# Side chains at the interface of a dCTP deaminase minibinder

A phenylalanine on one strand of the target, dUMP-forming dCTP deaminase, lies against four side chains of a three-helix minibinder. All structures here, and all gains, losses and ties, are calculated rather than measured.

Target sequence: MVLSDRDIKDQMSKGRIVIEPLVEDNIQPASVDVRLGSNFRIFRNSSHAFIDPLTDQPGLTESIDVAPGGTFILQPGQFALGTTLERIAVPDDILGKLEGKSSLGRLGLMIHSTAGYVDPGWEGEITLELSNVATLPIVLHPGMRIGQMSFERMTSPVERPYGSAGLGSHYQGQSGASPAHRL

Starting binder: DEYRLTERQAENMMRGAERRYEAAVRRRGGSDELLDAAFDRLMDAIRSGADTDTVMDRLFVFLMALRALR

Folding the sequences together gives this model.
């Protein structure tokens, strides 16, 4: 069941959904608009002629922080990572979804969240996959609205909410799709 | 940058990568050697506590491998 603006506000007043910083005008009837952060990551243009996923390629990418009032230019065909401006937290019985604005999609800017969903129990900024499939450079302004979050209530709390594992330096991979034949 | 991921950042990235990887394998009806390698190298970097730049390099390659298989 998708949460309305009333439900989202109610969950925020209870401290269960966190959207920080929040702009009241970003709350829509069934979603909350989210904005682009100022940190990006791109392929470093200097030392590698190709990408080889089978080998180590040190310094393959670089982080770029855009100064206040600055811009990030996404070139035709470029893939980059960005973040939401907002930190997002959801409780163990609410699932979040992020979708890019359709108007930006029509300009050729493809936006996806790296995680797909914002899992129940999540806390943090959302990593964005940014692709320019247009033929012209696209100017991105940190603070611009880039998408919207909707929230859905689970029928019951998840058994393994985010943070329950107590991360150390050594995780064992845990999933139904983890192939046993890999080292 | 020389910083390491926080525990929450690492858990976030591992869960997201696992979900994306499992969905891709399911969609294909089987594994892909390049995607498998990119995934394994990403997970190894996170689990070993590699610096943020190393992890982000491997995340970038993993995401590109996912996109190539769509």
């Amino acid at each position: 069941m998708v949460l309305s603006d009333r439900d989202i506000k109610d969950q925020m007043s209870k401290g269960r959904i966190v959207i920080e910083p929040l702009v009241e005008d970003n709350i829509q009837p069934a979603s909350v608009d989210v904005r682009l952060g100022s940190n990006f990551r791109i392929f470093r243009n200097s030392s590698h002629a190709f990408i080889d996923p089978l080998t180590d390629q040190p310094g393959l990418t670089e982080s770029i922080d855009v100064a206040p009032g600055g811009t990030f230019i996404l070139q035709p065909g470029q893939f980059a990572l960005g973040t939401t401006l907002e930190r997002i937290a959801v409780p163990d019985d609410i699932l979040g979804k992020l979708e890019g604005k359709s108007s930006l999609g029509r300009l050729g800017l493809m936006i996806h969240s790296t995680a797909g969903y914002v899992d129940p129990g999540w806390e943090g900024e959302i990593t964005l996959e940014l692709s320019n499939v247009a033929t012209l450079p696209i100017v991105l302004h940190p603070g611009m609205r880039i998408g919207q979050m909707s929230f859905e209530r689970m029928t019951s709390p998840v058994e393994r909410p985010y943070g329950s594992a107590g991360l150390g330096s050594h995780y064992q991979g845990q999933s139904g799709a983890s192939p046993a034949h890999r080292l | 940058d020389e910083y390491r991921l926080t525990e929450r950042q690492a858990e976030n990235m591992m869960r997201g990568a696992e979900r994306r990887y499992e969905a891709a394998v399911r969609r294909r009806g089987g594994s892909d050697e390049l995607l498998d390698a990119a995934f394994d190298r990403l997970m190894d970097a996170i689990r070993s506590g590699a610096d943020t730049d190393t992890v982000m390099d491997r995340l970038f390659v993993f995401l590109m491998a996912l996109r190539a298989l769509r």

That phenylalanine is Phe79. Each binder mutant is compared with the baseline, the best design so far.

## Arginine 15 to alanine, tyrosine 21 to isoleucine, leucine 63 to valine

What do smaller side chains on helices 1 and 3 do?

Prediction: Computed binding goes down. In the baseline, binder Arg15 hydrogen-bonds to the backbone of target Arg160 and Pro161, Tyr21 meets target Arg182, and Leu63 rests on target Phe79, Thr114 and Glu129. The mutant cannot be placed reliably, so the cause is unclear.

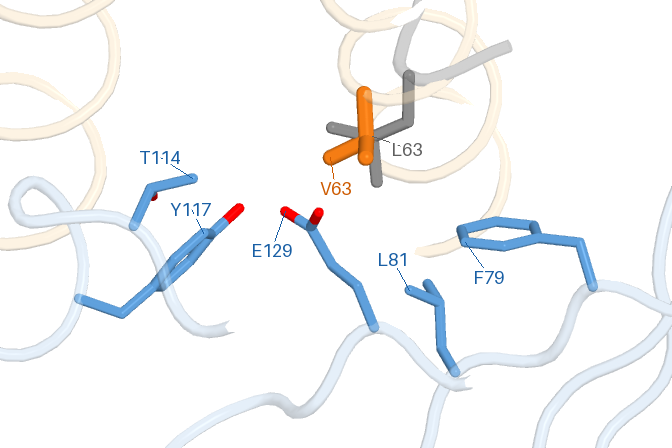
Leucine 63 to valine (old side chain gray, new orange) near target Phe79, Thr114 and Glu129 (blue). In every panel, a dashed line is a polar contact in that particular model; some don't hold up in repeat predictions, and the text doesn't count them.

## Methionine 14 to arginine, phenylalanine 60 to methionine, alanine 65 to valine

How does this mutant, edited mostly on helix 3, fare?

Prediction: It scores above the baseline and replaces it. Binder Met60 keeps nearly all the ring's partners, including target Phe43, Phe79 and Leu81, while Val65 newly reaches target Pro53. Position 14 has no lasting contact either way. Added nonpolar contact may help, though no edit is isolated.

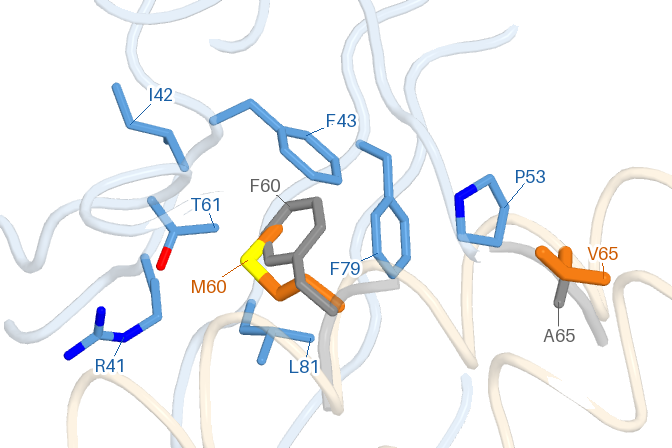
Phenylalanine 60 to methionine and alanine 65 to valine, with target Phe43, Pro53, Phe79 and Leu81.

## Arginine 8 to lysine, alanine 38 to tryptophan, arginine 58 to tyrosine

What comes of one edit on each helix?

Prediction: The calculation disfavors it. Binder Lys8 retains the salt bridge to target Glu123, but Tyr58 forfeits the one to target Asp56. Binder Trp38 settles against target Pro53 as the binder moves and its Val61 leaves that proline, which suggests crowding.

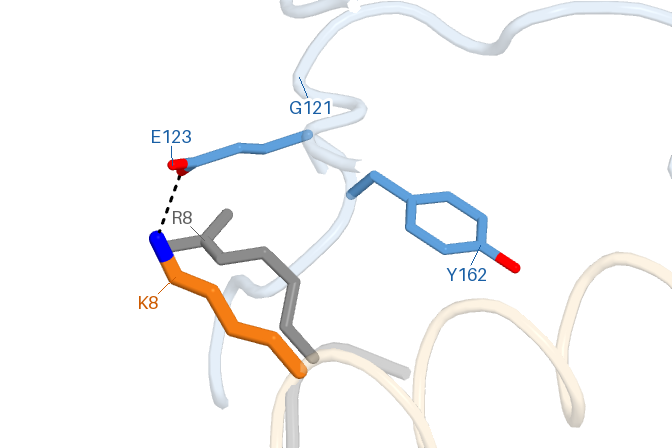
Arginine 8 to lysine, with target Gly121, Glu123 and Tyr162.

## Glutamate 33 to arginine

Does reversing a charge on helix 2 matter?

Prediction: Computed binding is essentially unchanged, and the baseline stays. The glutamate has no stable partner, and the arginine only grazes target Leu54.

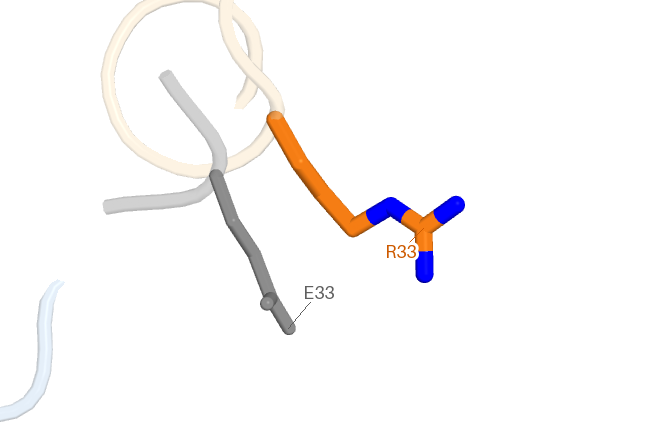
Glutamate 33 to arginine, with no target residue near enough to draw.

## Asparagine 12 to glutamine, arginine 14 to methionine, arginine 15 to glutamate

What if helix 1 becomes less positive?

Prediction: The mutant scores about level and is not kept. Binder Glu15 loses the arginine's hydrogen bond to the backbone of target Arg160, while Gln12 gains one to that of target Glu123. Position 14 stays unengaged. The binder repositions, and the gains and losses may cancel.

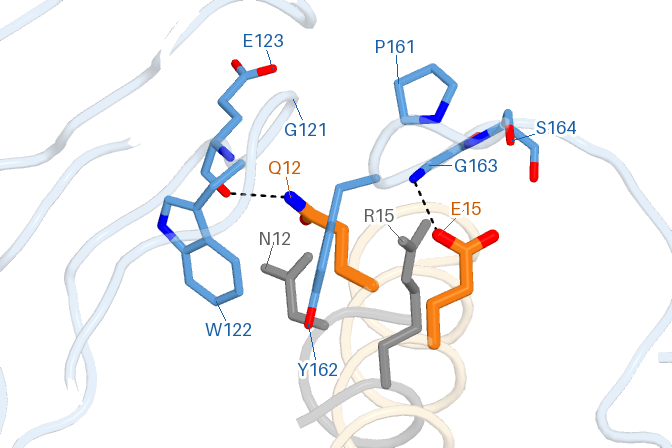
Asparagine 12 to glutamine and arginine 15 to glutamate, with target Trp122, Glu123 and Tyr162.

## Arginine 15 to lysine, glutamate 18 to lysine, valine 65 to serine

How do two lysines on helix 1 and a serine on helix 3 compare?

Prediction: They are inferior by the score. In an altered pose, binder Lys15 trades the bond to target Arg160 for a salt bridge with target Asp119, and Lys18 finds no partner. Small, polar Ser65 largely loses the valine's contact with target Pro53, a plausible cost.

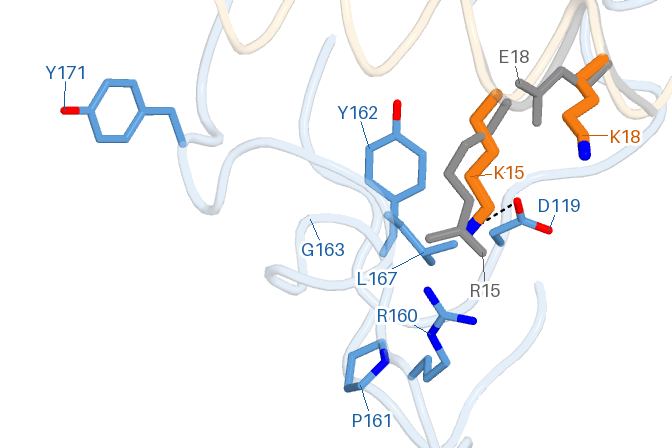
Arginine 15 to lysine and glutamate 18 to lysine, with target Asp119, Arg160 and Tyr162.

## Glutamate 11 to valine, arginine 41 to methionine, arginine 47 to asparagine

What follows from removing three charges on helices 1 and 2?

Prediction: This is predicted to diminish binding. The binder shifts, and its Val11 lacks the glutamate's contact with target Tyr162. Binder Met41 still touches target Thr55 and Asp56 but cannot supply the arginine's hydrogen bond or salt bridge. Position 47 remains out of contact.

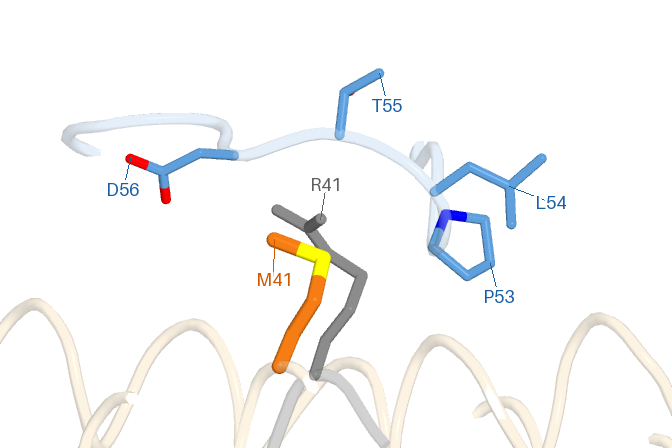
Arginine 41 to methionine, with target Thr55 and Asp56.

## Glutamate 7 to asparagine, glycine 16 to tryptophan, aspartate 57 to phenylalanine

What does a mutant with new rings on helices 1 and 3 do?

Prediction: It scores below the baseline. Binder Phe57 lies along the target loop around Pro58, but loses the aspartate's hydrogen bonds to target Leu60 and Thr61. Binder Trp16 meets target Thr114, Asn7 merely brushes the target, and the pose changes. Extra bulk apparently fails to replace the polar bonds.

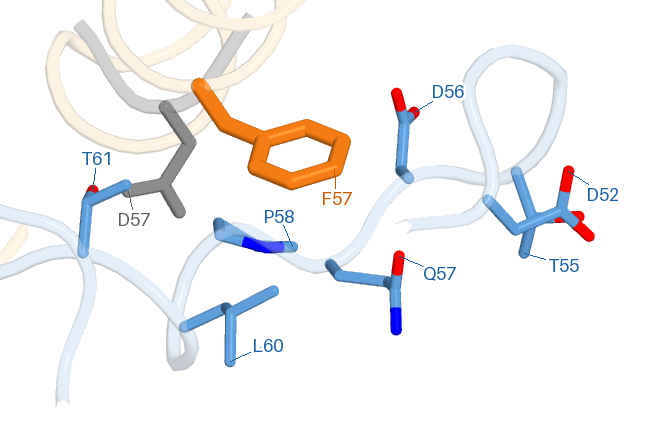
Aspartate 57 to phenylalanine, with target Pro58, Leu60 and Thr61.

## Leucine 59 to aspartate

How is an acid received here on helix 3?

Prediction: Computed binding drops sharply. The leucine rests against target Thr114, whereas the mutant has no dependable placement. A charge is probably costly in a spot suited to nonpolar packing.

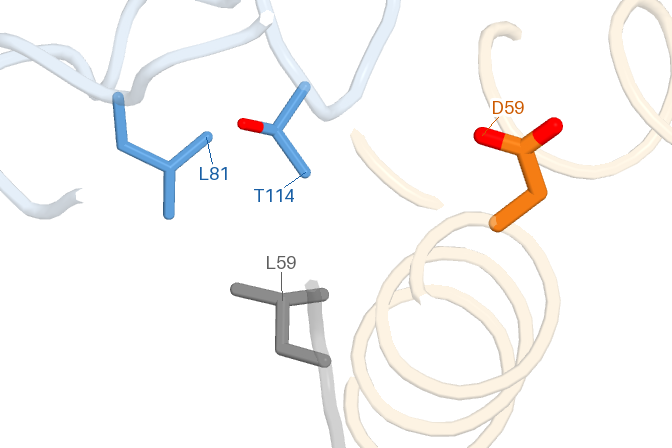
Leucine 59 to aspartate, laid onto the earlier design's pose, with target Leu81 and Thr114.

## Arginine 19 to asparagine, alanine 37 to tyrosine, leucine 59 to isoleucine

Where does this mutant, edited on every helix, land?

Prediction: It scores far below the baseline. Short, neutral binder Asn19 loses the salt bridge to target Asp119 and the backbone bond to target Ala115, and Ile59 leaves target Thr114. Binder Tyr37 gains a backbone bond to target Leu54 in the displaced pose, seemingly too little to compensate.

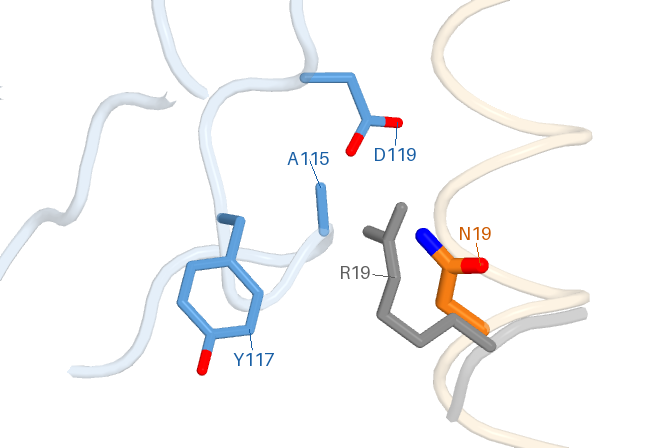
Arginine 19 to asparagine, with target Ala115, Tyr117 and Asp119.

## Aspartate 57 to alanine

What does trimming this helix 3 side chain do?

Prediction: The edit is disfavored by the calculation. Alanine still touches target Thr61, but the hydrogen bonds to target Leu60 and Thr61 vanish and the binder moves. As with phenylalanine, the missing carboxylate is the likely cost.

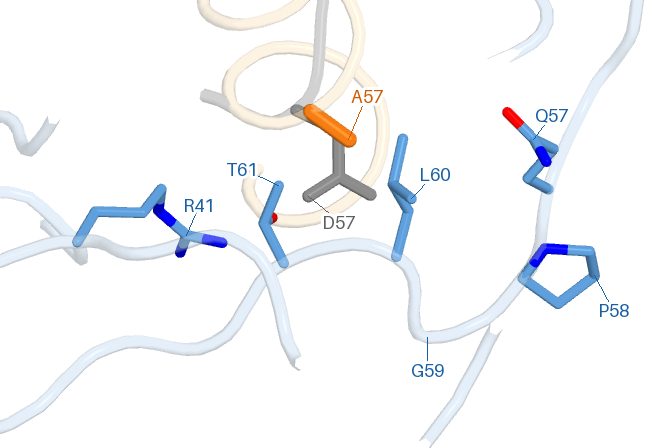
Aspartate 57 to alanine, with target Gly59, Leu60 and Thr61.

## Glycine 16 to proline, glutamate 33 to arginine, leucine 34 to serine

How does a helix 1 proline combine with two helix 2 edits?

Prediction: Computed binding goes up, and all three carry forward. Binder Pro16 sits against target Ala115, which glycine only skimmed. Binder Arg33 takes over target Leu54 from position 34, where serine keeps target Pro53. Helix 1 gains bonds to the target backbone at Gly121, Glu123 and Gly163, though its Arg8 loses a salt bridge. Arg33 alone is neutral, so the gain presumably needs at least one other edit.

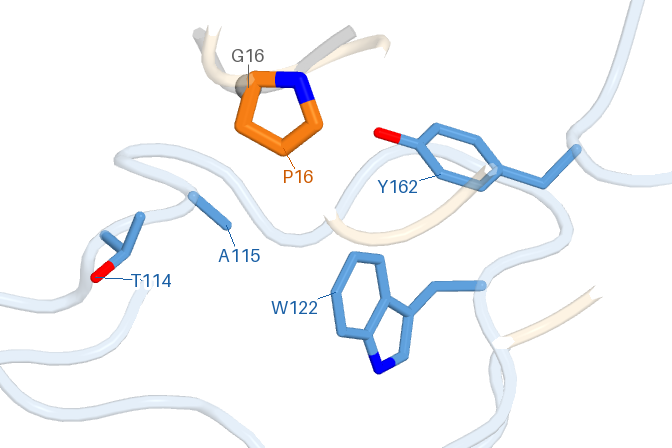
Glycine 16 to proline, with target Thr114, Ala115 and Tyr162.

## Glutamate 11 to arginine

Does reversing a charge on helix 1 matter?

Prediction: It is predicted to diminish binding greatly. The glutamate touches target Tyr162 and Leu167 and hydrogen-bonds to the Gly163 backbone. Arginine keeps none of this as the binder shifts. Together with the valine mutant, this suggests a need for a hydrogen-bond acceptor.

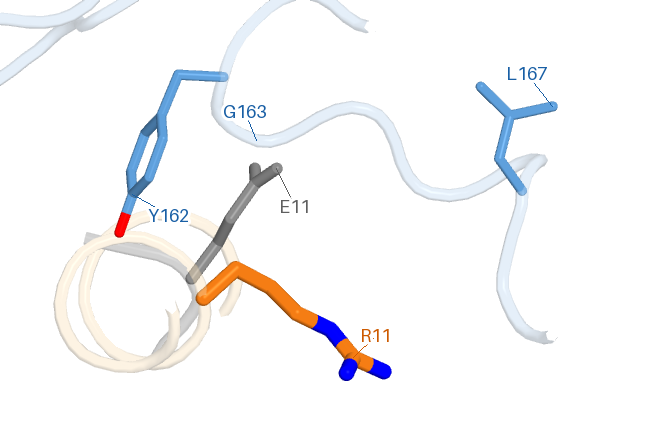
Glutamate 11 to arginine, with target Tyr162, Gly163 and Leu167.

## Tyrosine 21 to leucine

What if this helix 1 ring becomes aliphatic?

Prediction: The mutant is far inferior by the score. Direct contacts do not explain it: the tyrosine has no steady partner in this baseline, and leucine just grazes target Thr114. The binder moves and its Arg8 and Glu11 lose their bonds to the target backbone, so the ring may support the binder's own shape.

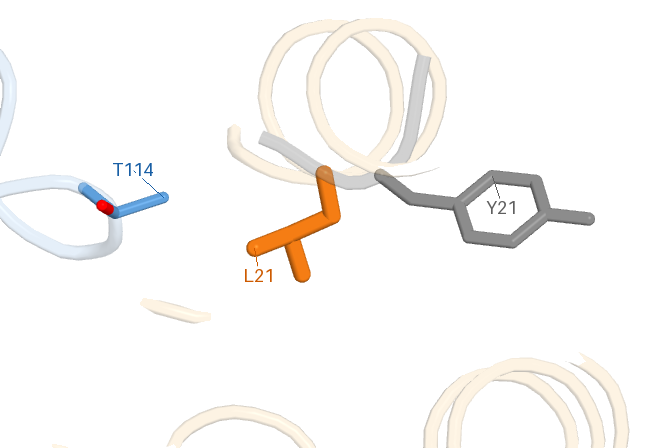
Tyrosine 21 to leucine, with the old binder laid onto the new pose, near target Thr114.

## Arginine 8 to proline, arginine 41 to lysine, methionine 56 to glutamine

How do these edits across the three helices fare?

Prediction: Computed binding falls. Binder Lys41 keeps the salt bridge to target Asp56, and Gln56 still meets the target's Arg41. In the changed pose, binder Pro8 loses the bond to target Gly121, and Glu11 the bond to target Gly163. Proline may distort the helix here.

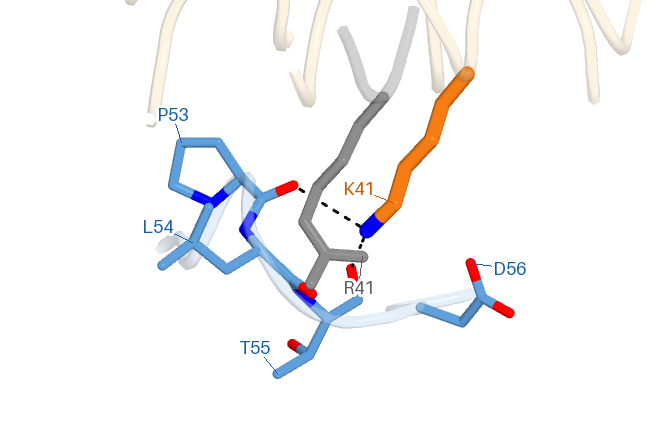
Arginine 41 to lysine, with target Pro53, Leu54, Thr55 and Asp56.

## Tyrosine 3 to glutamate

What does an acid in the binder's N-terminal loop do?

Prediction: It is favored by the calculation and is kept. Neither side chain holds a target contact, so the interface offers no explanation.

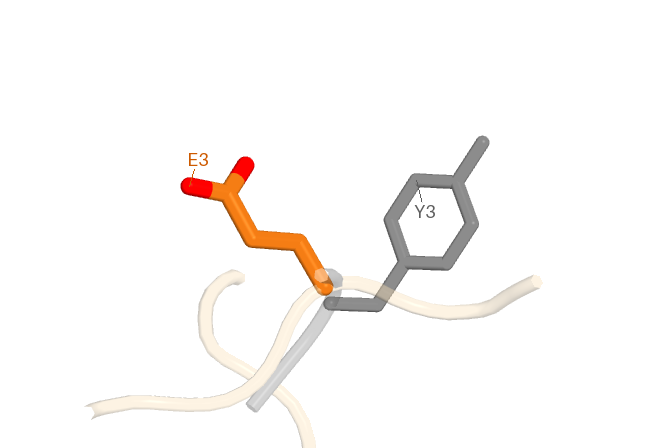
Tyrosine 3 to glutamate, with no target residue near enough to draw.

## What does this target want from a binder?

The best design overall: DEERLTERQAENMRRPAERRYEAAVRRRGGSDRSLDAAFDRLMDAIRSGADTDTVMDRLMVFLMVLRALR

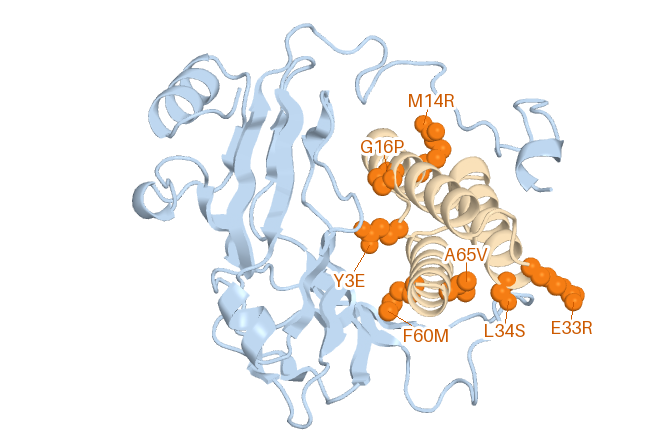
The final complex, with the target pale blue, the binder pale orange and side chains that differ from the start as orange spheres.

This design carries Glu3, Arg14, Pro16, Arg33, Ser34, Met60 and Val65. It scores far above the start, with a confidently modelled interface.

On helix 3, the predictions favor nonpolar side chains: binder Met60, Leu63 and Met64 around target Phe79, and Val61 and Val65 against target Pro53. Single edits support carboxylates at binder positions 11 and 57, both bonding to the target backbone, and keeping Tyr21 and Leu59. Combined edits suggest, less firmly, proline at 16 and arginines at 19 and 41, facing target Asp119 and Asp56.

The predictions argue against a positive charge at binder position 11, leucine at 21, an acid at 59, and trading the hydrogen bonds at 57 for nonpolar contact.